# A nanobody against a tetratricopeptide repeat protein

The most distinctive residue of this site was a tyrosine on one of the target's helices, where the starting binder placed nonpolar side chains and a hydrogen bond on a single ring. The target was a tetratricopeptide repeat protein from an Atribacteria bacterium, possibly just one domain of it, and the binder was a 121-residue nanobody. Every structure and outcome here is a computed prediction, plausible but never checked by measurement.

Target sequence: MKALDLATSSSSPPSGNTGIIIYLNTRIGYIYYEKKKYSQAIKYLEKAEVMSPHYLEAVYYLGLSYDKIGEKEKARKFLSRVIELAPQSEFAQEAEKKLKKFE

Starting nanobody: QVQLQESGGGLVQAGGSLRLSCTYSGQITIFTVMGWFRQAPGKERETVATISLTFGLTQYADAVKGRFTISRDNAKDTVYLEMNSLKPEDTAVYYCASGEGGAGFMVNINWGQGTQVTVSS

Modelled complex:
């Protein structure tokens, strides 16, 4: 069963309904982020992150949203997770650039 | 929608290798996931492997883990399935697919035309 083990779930693989819920909360959070409503974005992105801490689509925008509201330690937490889990992704490079500005 | 073009299928002996390619075009977002699915005669289509295009995170069906590798080349807008140690039970039509979600789940799936893989023994 190791090939179906989902790295993004906490202790058990998500069901189809669980994956849809994670995706929908992330899409809602993303829409609020694009509208610059960062506190509302965080609310929905955190729901997805709690359900799947390694769902980097949510984690990345959660980090960006916390940066936008000045919560730099929380932003560092989530952007560092993107770097750790997907170090060769273009978004890991973007996360590194943002973290350098946190001096 | 994303447009998909598969290639690379064929006939191979058990133990052999094949590489499938899927070139994609269209609007890519952070949520875009690509995958390979397969359908043997008389069976339901099943997930083989998925990859998030933004993060490169992958998931594999148990039956193929350790033998198949999904990868992406964003410069060529192409996703690959490297199939090694092929078995007769891998015989199927293989479909490239695109959708939204993450590694391990996809919604709003758009299918390629399929390419036949036949593993003889």
């Amino acid at each position: 069963m190791k090939a179906l083990d989902l790295a993004t779930s906490s202790s058990s693989p998500p069901s189809g309904n669980t994956g849809i819920i994670i995706y929908l909360n992330t899409r809602i959070g993303y829409i609020y982020y694009e509208k610059k409503k960062y506190s509302q974005a965080i609310k929905y992105l955190e729901k997805a992150e709690v359900m799947s801490p390694h769902y980097l689509e949510a984690v990345y925008y959660l980090g960006l949203s916390y940066d936008k509201i000045g919560e730099k330690e929380k932003a560092r937490k989530f952007l560092s997770r993107v770097i750790e889990l997907a170090p060769q992704s273009e978004f890991a490079q973007e996360a590194e650039k943002k973290l350098k500005k946190f001096e | 929608q994303v447009q998909l073009q598969e290639s690379g299928g064929g006939l191979v002996q058990a133990g052999g290798s094949l590489r499938l390619s899927c070139t994609y075009s269209g609007q890519i977002t952070i949520f875009t996931v690509m995958g390979w699915f397969r359908q043997a005669p008389g069976k339901e289509r099943e997930t083989v492997a998925t990859i998030s295009l933004t993060f490169g995170l992958t998931q594999y069906a148990d039956a193929v883990k350790g033998r198949f590798t999904i990868s992406r080349d964003n410069a060529k807008d192409t996703v690959y399935l490297e199939m090694n140690s092929l078995k007769p039970e891998d015989t199927a039509v293989y479909y490239c697919a695109s959708g939204e979600g993450g590694a391990g789940f996809m919604v709003n799936i758009n299918w390629g035309q399929g390419t036949q893989v036949t593993v003889s023994s």

Numbering runs sequentially along each chain, without an antibody scheme. That tyrosine was the target's Y23. The binder's CDR3 surrounded it with E100, F105 and V107, and E100 also formed a salt bridge with target R27. From CDR1, F31 lay along the same helix. Binder I30 and the CDR2 residues T54 and F55 gathered around target F91. Each mutant was built on the best design so far, the incumbent, and compared with it.

## CDR2 beside the target's F91

The first swap was T to S at position 54. By the model's reckoning, this mutant was a stronger binder than the incumbent. Serine is threonine without the methyl group, and it still rested against target F91. The pose shifted, however, and binder Q59 came to lie on target P13. The smaller side chain may have let the nanobody settle differently. S54 was carried forward.

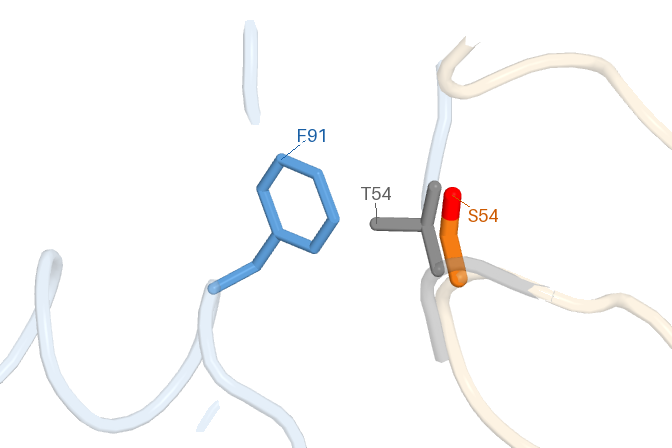
T to S at position 54 beside target F91, with the old side chain in gray, the new one in orange and the target in blue. Throughout, dashed lines are the polar contacts of just the one model drawn; the description keeps to bonds found in a majority of the models.

## The helix bearing the target's Y23

Next came V to D at position 107. Honestly, the prediction looked like a long step backward. The valine had packed on target Y23, and with aspartate the model could not place the binder with confidence. A carboxylate is costly to strip of water, and an aromatic face probably offered little in return. V107 stayed.

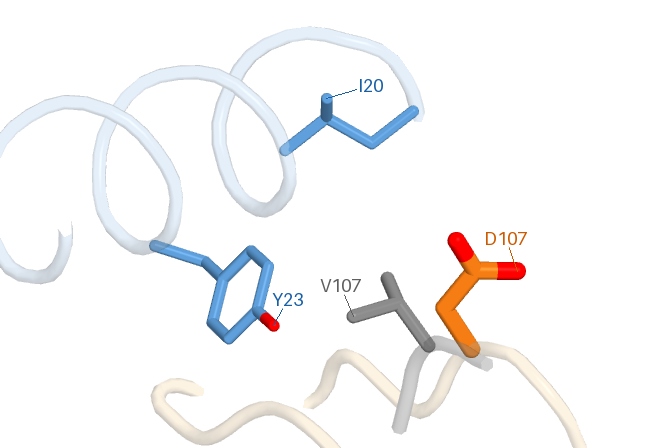
V to D at position 107, with target I20 and Y23.

My read on F to L at position 31 was probably no real difference in predicted affinity. The phenylalanine had lain against target T26, R27, Y30 and E57. Leucine kept these partners except T26 and picked up Y23, while its neighbor, binder I30, traded target E57 for target Y30. Nonpolar bulk without a ring apparently served about as well here. The incumbent kept F31.

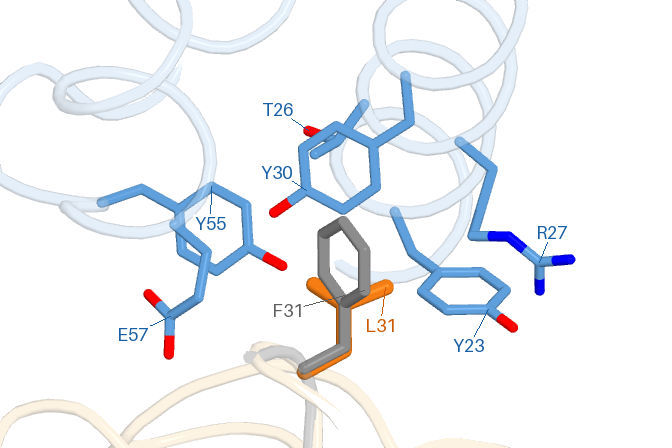
F to L at position 31, among target Y23, T26, R27, Y30, Y55 and E57.

Another mutant combined F to K at position 31 with G to S at position 101. Its computed binding outlook was strongly negative. Binder F31 had covered part of the helix and G101 had made a backbone hydrogen bond to target Y55, but the mutant had no reliable pose. Lysine would bring a positive charge near target R27, and serine would restrict a backbone that glycine left flexible. Either could have been responsible, and neither was kept.

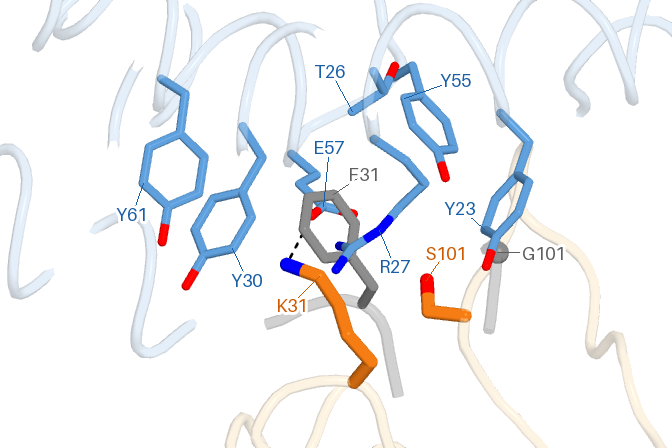
F to K at position 31 and G to S at position 101, with target Y23, T26, R27, Y30, Y55, E57 and Y61.

## CDR2 and CDR3 at the target's F91, Y55 and Y23

S to K at position 54 and G to A at position 102, when placed together in the incumbent, shifted predicted binding very unfavorably. The lysine stayed on target F91 and added a salt bridge with target E90. The alanine leaned on target Y55, which the glycine had only grazed. Yet the pose moved, and binder F105 left that tyrosine and touched target I20. Extra bulk at either position may have displaced the loops, so a new salt bridge was no guarantee of a better design. Both swaps were dropped.

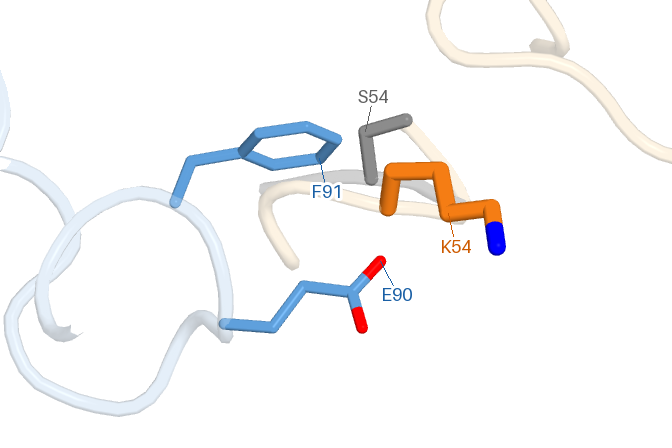
S to K at position 54, with target E90 and F91.

A to P at position 103 was then paired with V to F at position 107. The model reckoned this mutant a stronger binder than the incumbent. Neither residue at 103 had a lasting contact with the target. At 107, valine had reached only target Y23, whereas phenylalanine also covered G19 and I20. A glycine in a helix leaves an exposed patch of backbone on which a flat ring can lie. That made F107 an attractive explanation, although proline might also have stiffened the loop, and the pair could not be separated. Both were carried forward.

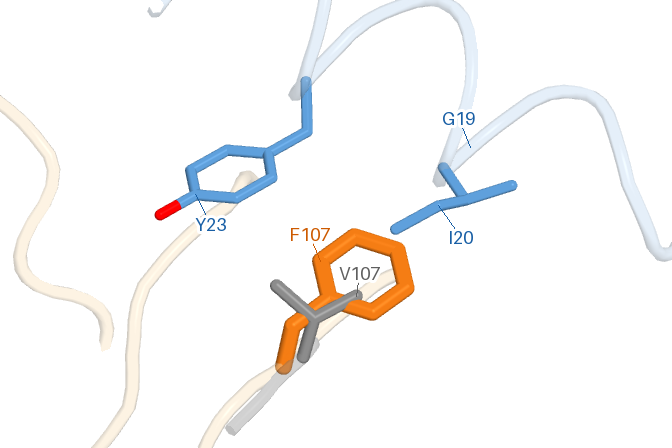
V to F at position 107, against target G19, I20 and Y23.

The following swap was P to V at position 103. Honestly, the prediction looked like a wash. Valine, like proline, found no consistent partner on the target, which suggested that the proline's rigid ring was not essential. P103 remained.

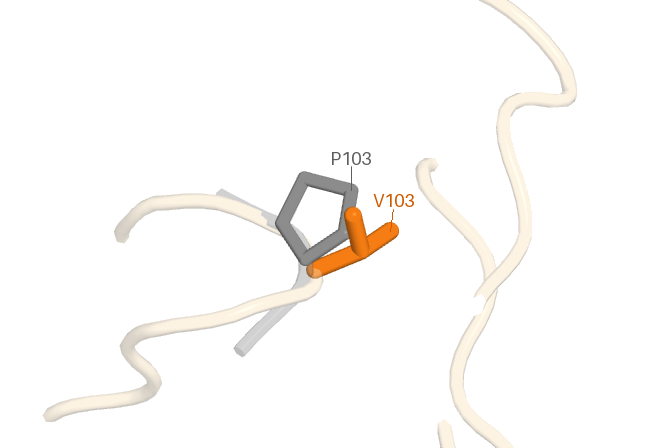
P to V at position 103, with no target residue near enough to be drawn.

My read on F to G at position 105 together with F to V at position 107 was probably a large loss in predicted affinity. Binder F105 had packed on target G19, I22 and Y55, and glycine held none of them. Valine at 107 drew back from target G19 and I20 to Y23 alone. The pose changed and binder P103 moved onto target I22 and Y55, evidently without making up the difference. Removing both rings probably left too much of the helix uncovered, though each one's share was unknown. The incumbent stood.

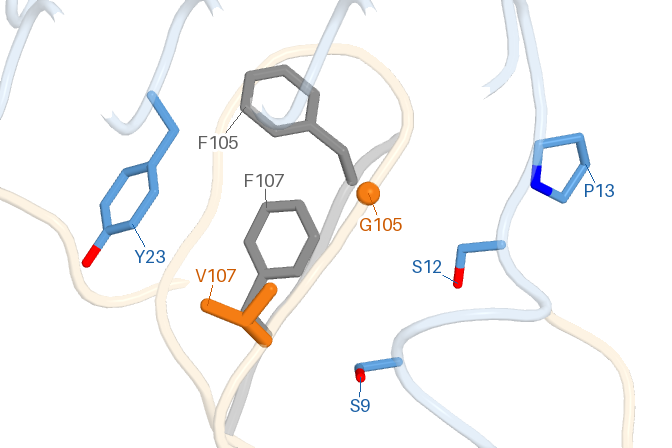
F to V at position 107 and F to G at position 105, with the old binder laid onto the new pose and target S9, S12, P13 and Y23 drawn.

## The patch around the target's Y60

For I to F at position 30, the computed binding outlook was positive. Isoleucine had packed on target E57, Y61 and F91. Phenylalanine kept them all and extended to target Y60, which binder F55 now touched too. The broader side chain seemed to suit this cluster of aromatic residues, drawing CDR1 and CDR2 onto the same tyrosine. F30 joined the incumbent.

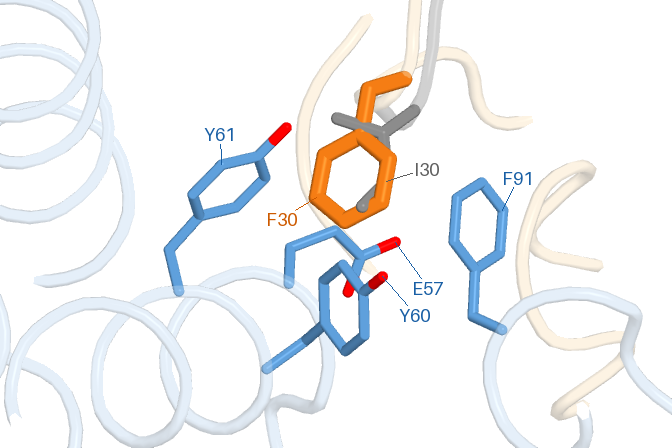
I to F at position 30, among target E57, Y60, Y61 and F91.

F to L at position 55, when placed in the incumbent, moved predicted binding sharply in the unfavorable direction. The phenylalanine had spanned target L56, E57, Y60, V82, A86 and F91, and leucine lost Y60, V82 and A86. Elsewhere, binder F30 came off target Y60, Q59 off P13, and F105 off I22. New contacts from binder L57 to target A86 and from binder F31 to target Y23 did not compensate. The same swap had been tolerated at position 31, but this pocket apparently needed the ring's full reach. F55 was retained.

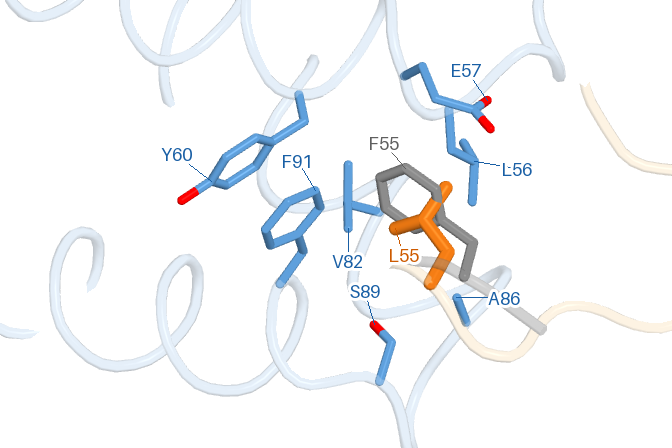
F to L at position 55, with target L56, E57, Y60, V82, A86, S89 and F91.

## The surface around the target's G19

One mutant carried S to F at position 54 and F to H at position 107. By the model's reckoning, it bound far more weakly than the incumbent. Position 54 still touched only target F91. Histidine kept the packing on target G19, I20 and Y23 and added a hydrogen bond to the G19 backbone, while binder Q59 lost target P13. These contacts explained little of so large a drop. Crowding at 54 or burial of a polar ring at 107 might have contributed. Neither swap was adopted.

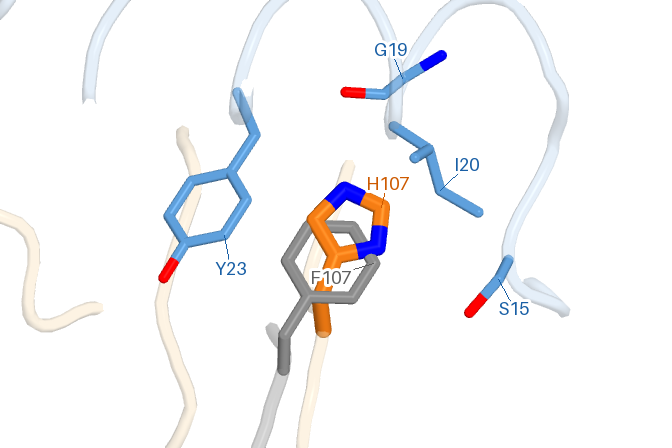
F to H at position 107, with target S15, G19, I20 and Y23.

F to M at position 105 was tried with F to W at position 107. Honestly, this looked like a major step backward in predicted binding. In the incumbent, F105 lay across target P14, G19, I22 and Y55, and methionine retained only G19. Tryptophan, for all its size, reached the same target residues as F107, and binder Q59 again left target P13. The thinner packing at 105 was a plausible cause, but a poor fit of the tryptophan could not be excluded. Both phenylalanines stayed.

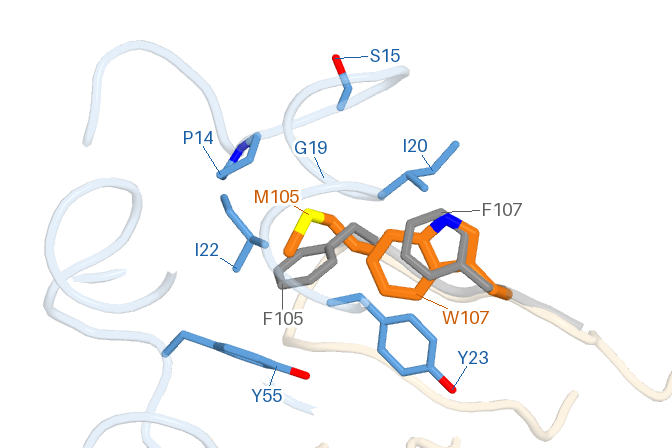
F to M at position 105 and F to W at position 107, with target P14, S15, G19, I20, I22, Y23 and Y55.

P to V at position 103 returned, now in the design bearing F30. My read was probably no real change in predicted affinity. The proline only brushed target P13, and valine made no persistent contact, so there seemed little to gain or lose. P103 was left in place.

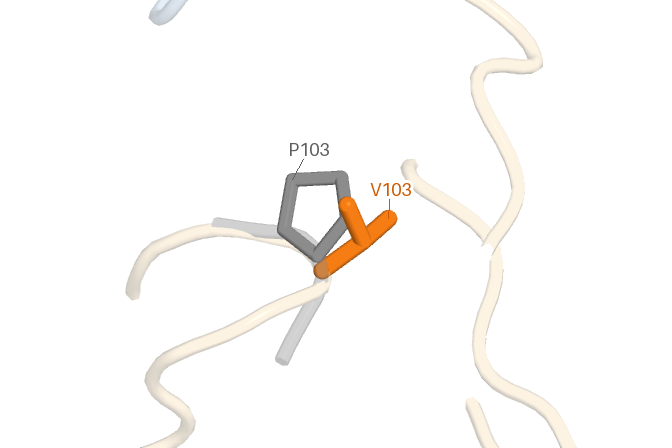
P to V at position 103 in the F30 design, with no target residue close enough to show.

## CDR1 beside the target's Y61

The computed binding outlook for F to K at position 30 was negative. Lysine kept target Y61 and touched target Y30, but gave up E57, Y60 and F91. It formed no salt bridge with target E57, despite the opposite charge. A flexible, charged chain was presumably a poor substitute for a ring among these aromatic residues, and the swap was discarded.

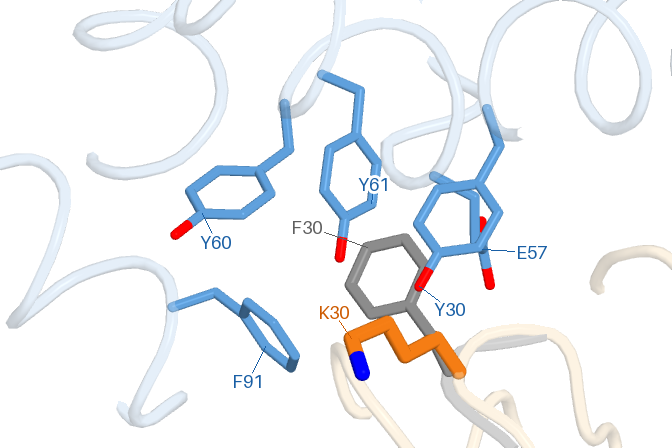
F to K at position 30, with target Y30, E57, Y60, Y61 and F91.

F to M at position 30, when placed in the incumbent, shifted modelled binding unfavorably. Methionine held target E57, Y61 and F91 but missed Y60, just as the original isoleucine had. Nonpolar character alone therefore seemed insufficient. Of the residues tried here, only phenylalanine reached target Y60, and it was kept.

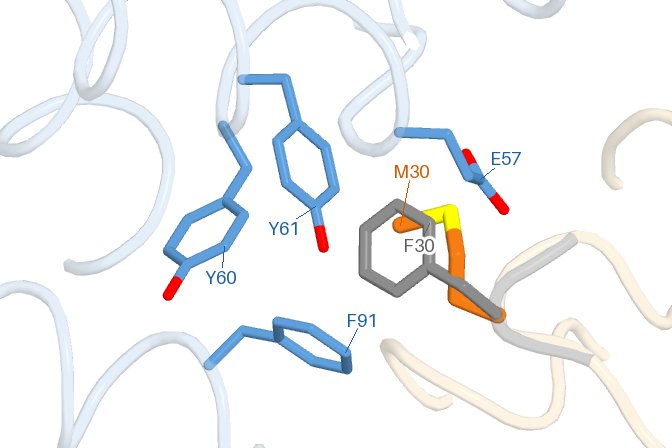
F to M at position 30, among target E57, Y60, Y61 and F91.

## CDR3 against the target's Y55

G to S at position 101 came together with G to S at position 102. The model reckoned this mutant a much weaker binder than the incumbent. S101 preserved the backbone hydrogen bond to target Y55. Where glycine had only skimmed that tyrosine, S102 packed on target G19 and Y23 and hydrogen-bonded to the G19 backbone. But the pose shifted: binder P103 took over target I22 and Y55 from F105, and Q59 lost target P13. The glycines may have permitted a loop shape that seated F105, although neither was ever changed alone. Both were retained.

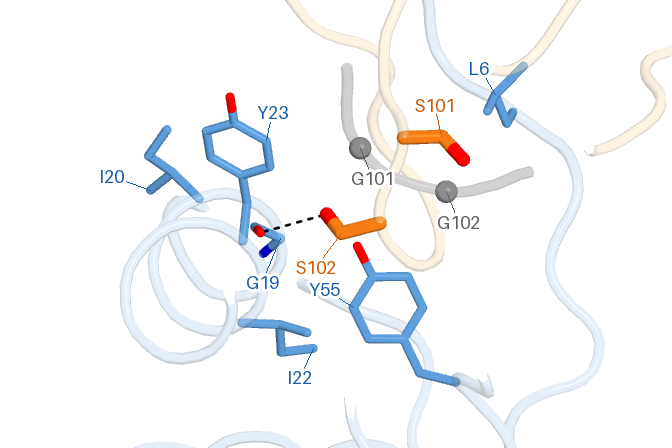
G to S at positions 101 and 102, with target L6, G19, I20, I22, Y23 and Y55.

## The whole interface

The best design carried I to F at position 30, T to S at position 54, A to P at position 103 and V to F at position 107. It was predicted to bind far better than the starting nanobody, with a confidently modelled interface.

Final nanobody: QVQLQESGGGLVQAGGSLRLSCTYSGQITFFTVMGWFRQAPGKERETVATISLSFGLTQYADAVKGRFTISRDNAKDTVYLEMNSLKPEDTAVYYCASGEGGPGFMFNINWGQGTQVTVSS

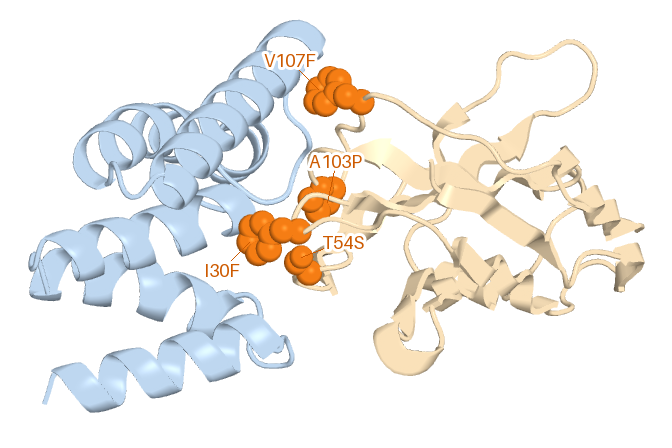
The final complex, with the target in pale blue, the binder in pale orange and the side chains that differ from the start as orange spheres.

The predictions favored aromatic cover on two patches of this target. On the patch around target Y60 and F91, they favored phenylalanine at binder positions 30 and 55, with a small serine beside them at 54. On the helix bearing target G19 and Y23, they favored phenylalanine at 105 and 107, though that evidence came mostly from paired swaps. Between the patches, position 31 accepted phenylalanine or leucine, while position 103, largely clear of the target, took proline or valine equally well. E100, with its links to target Y23 and R27, was never varied.

The predictions argued against a charge at 30 or 107 and against smaller or more flexible replacements for the rings at 30 and 55. With less certainty, they also disfavored lysine at 31, bulk at 54, and replacing the glycines at 101 and 102. Added hydrogen bonds and salt bridges rescued none of the mutants that gained them. The favored binder kept its rings seated on both patches.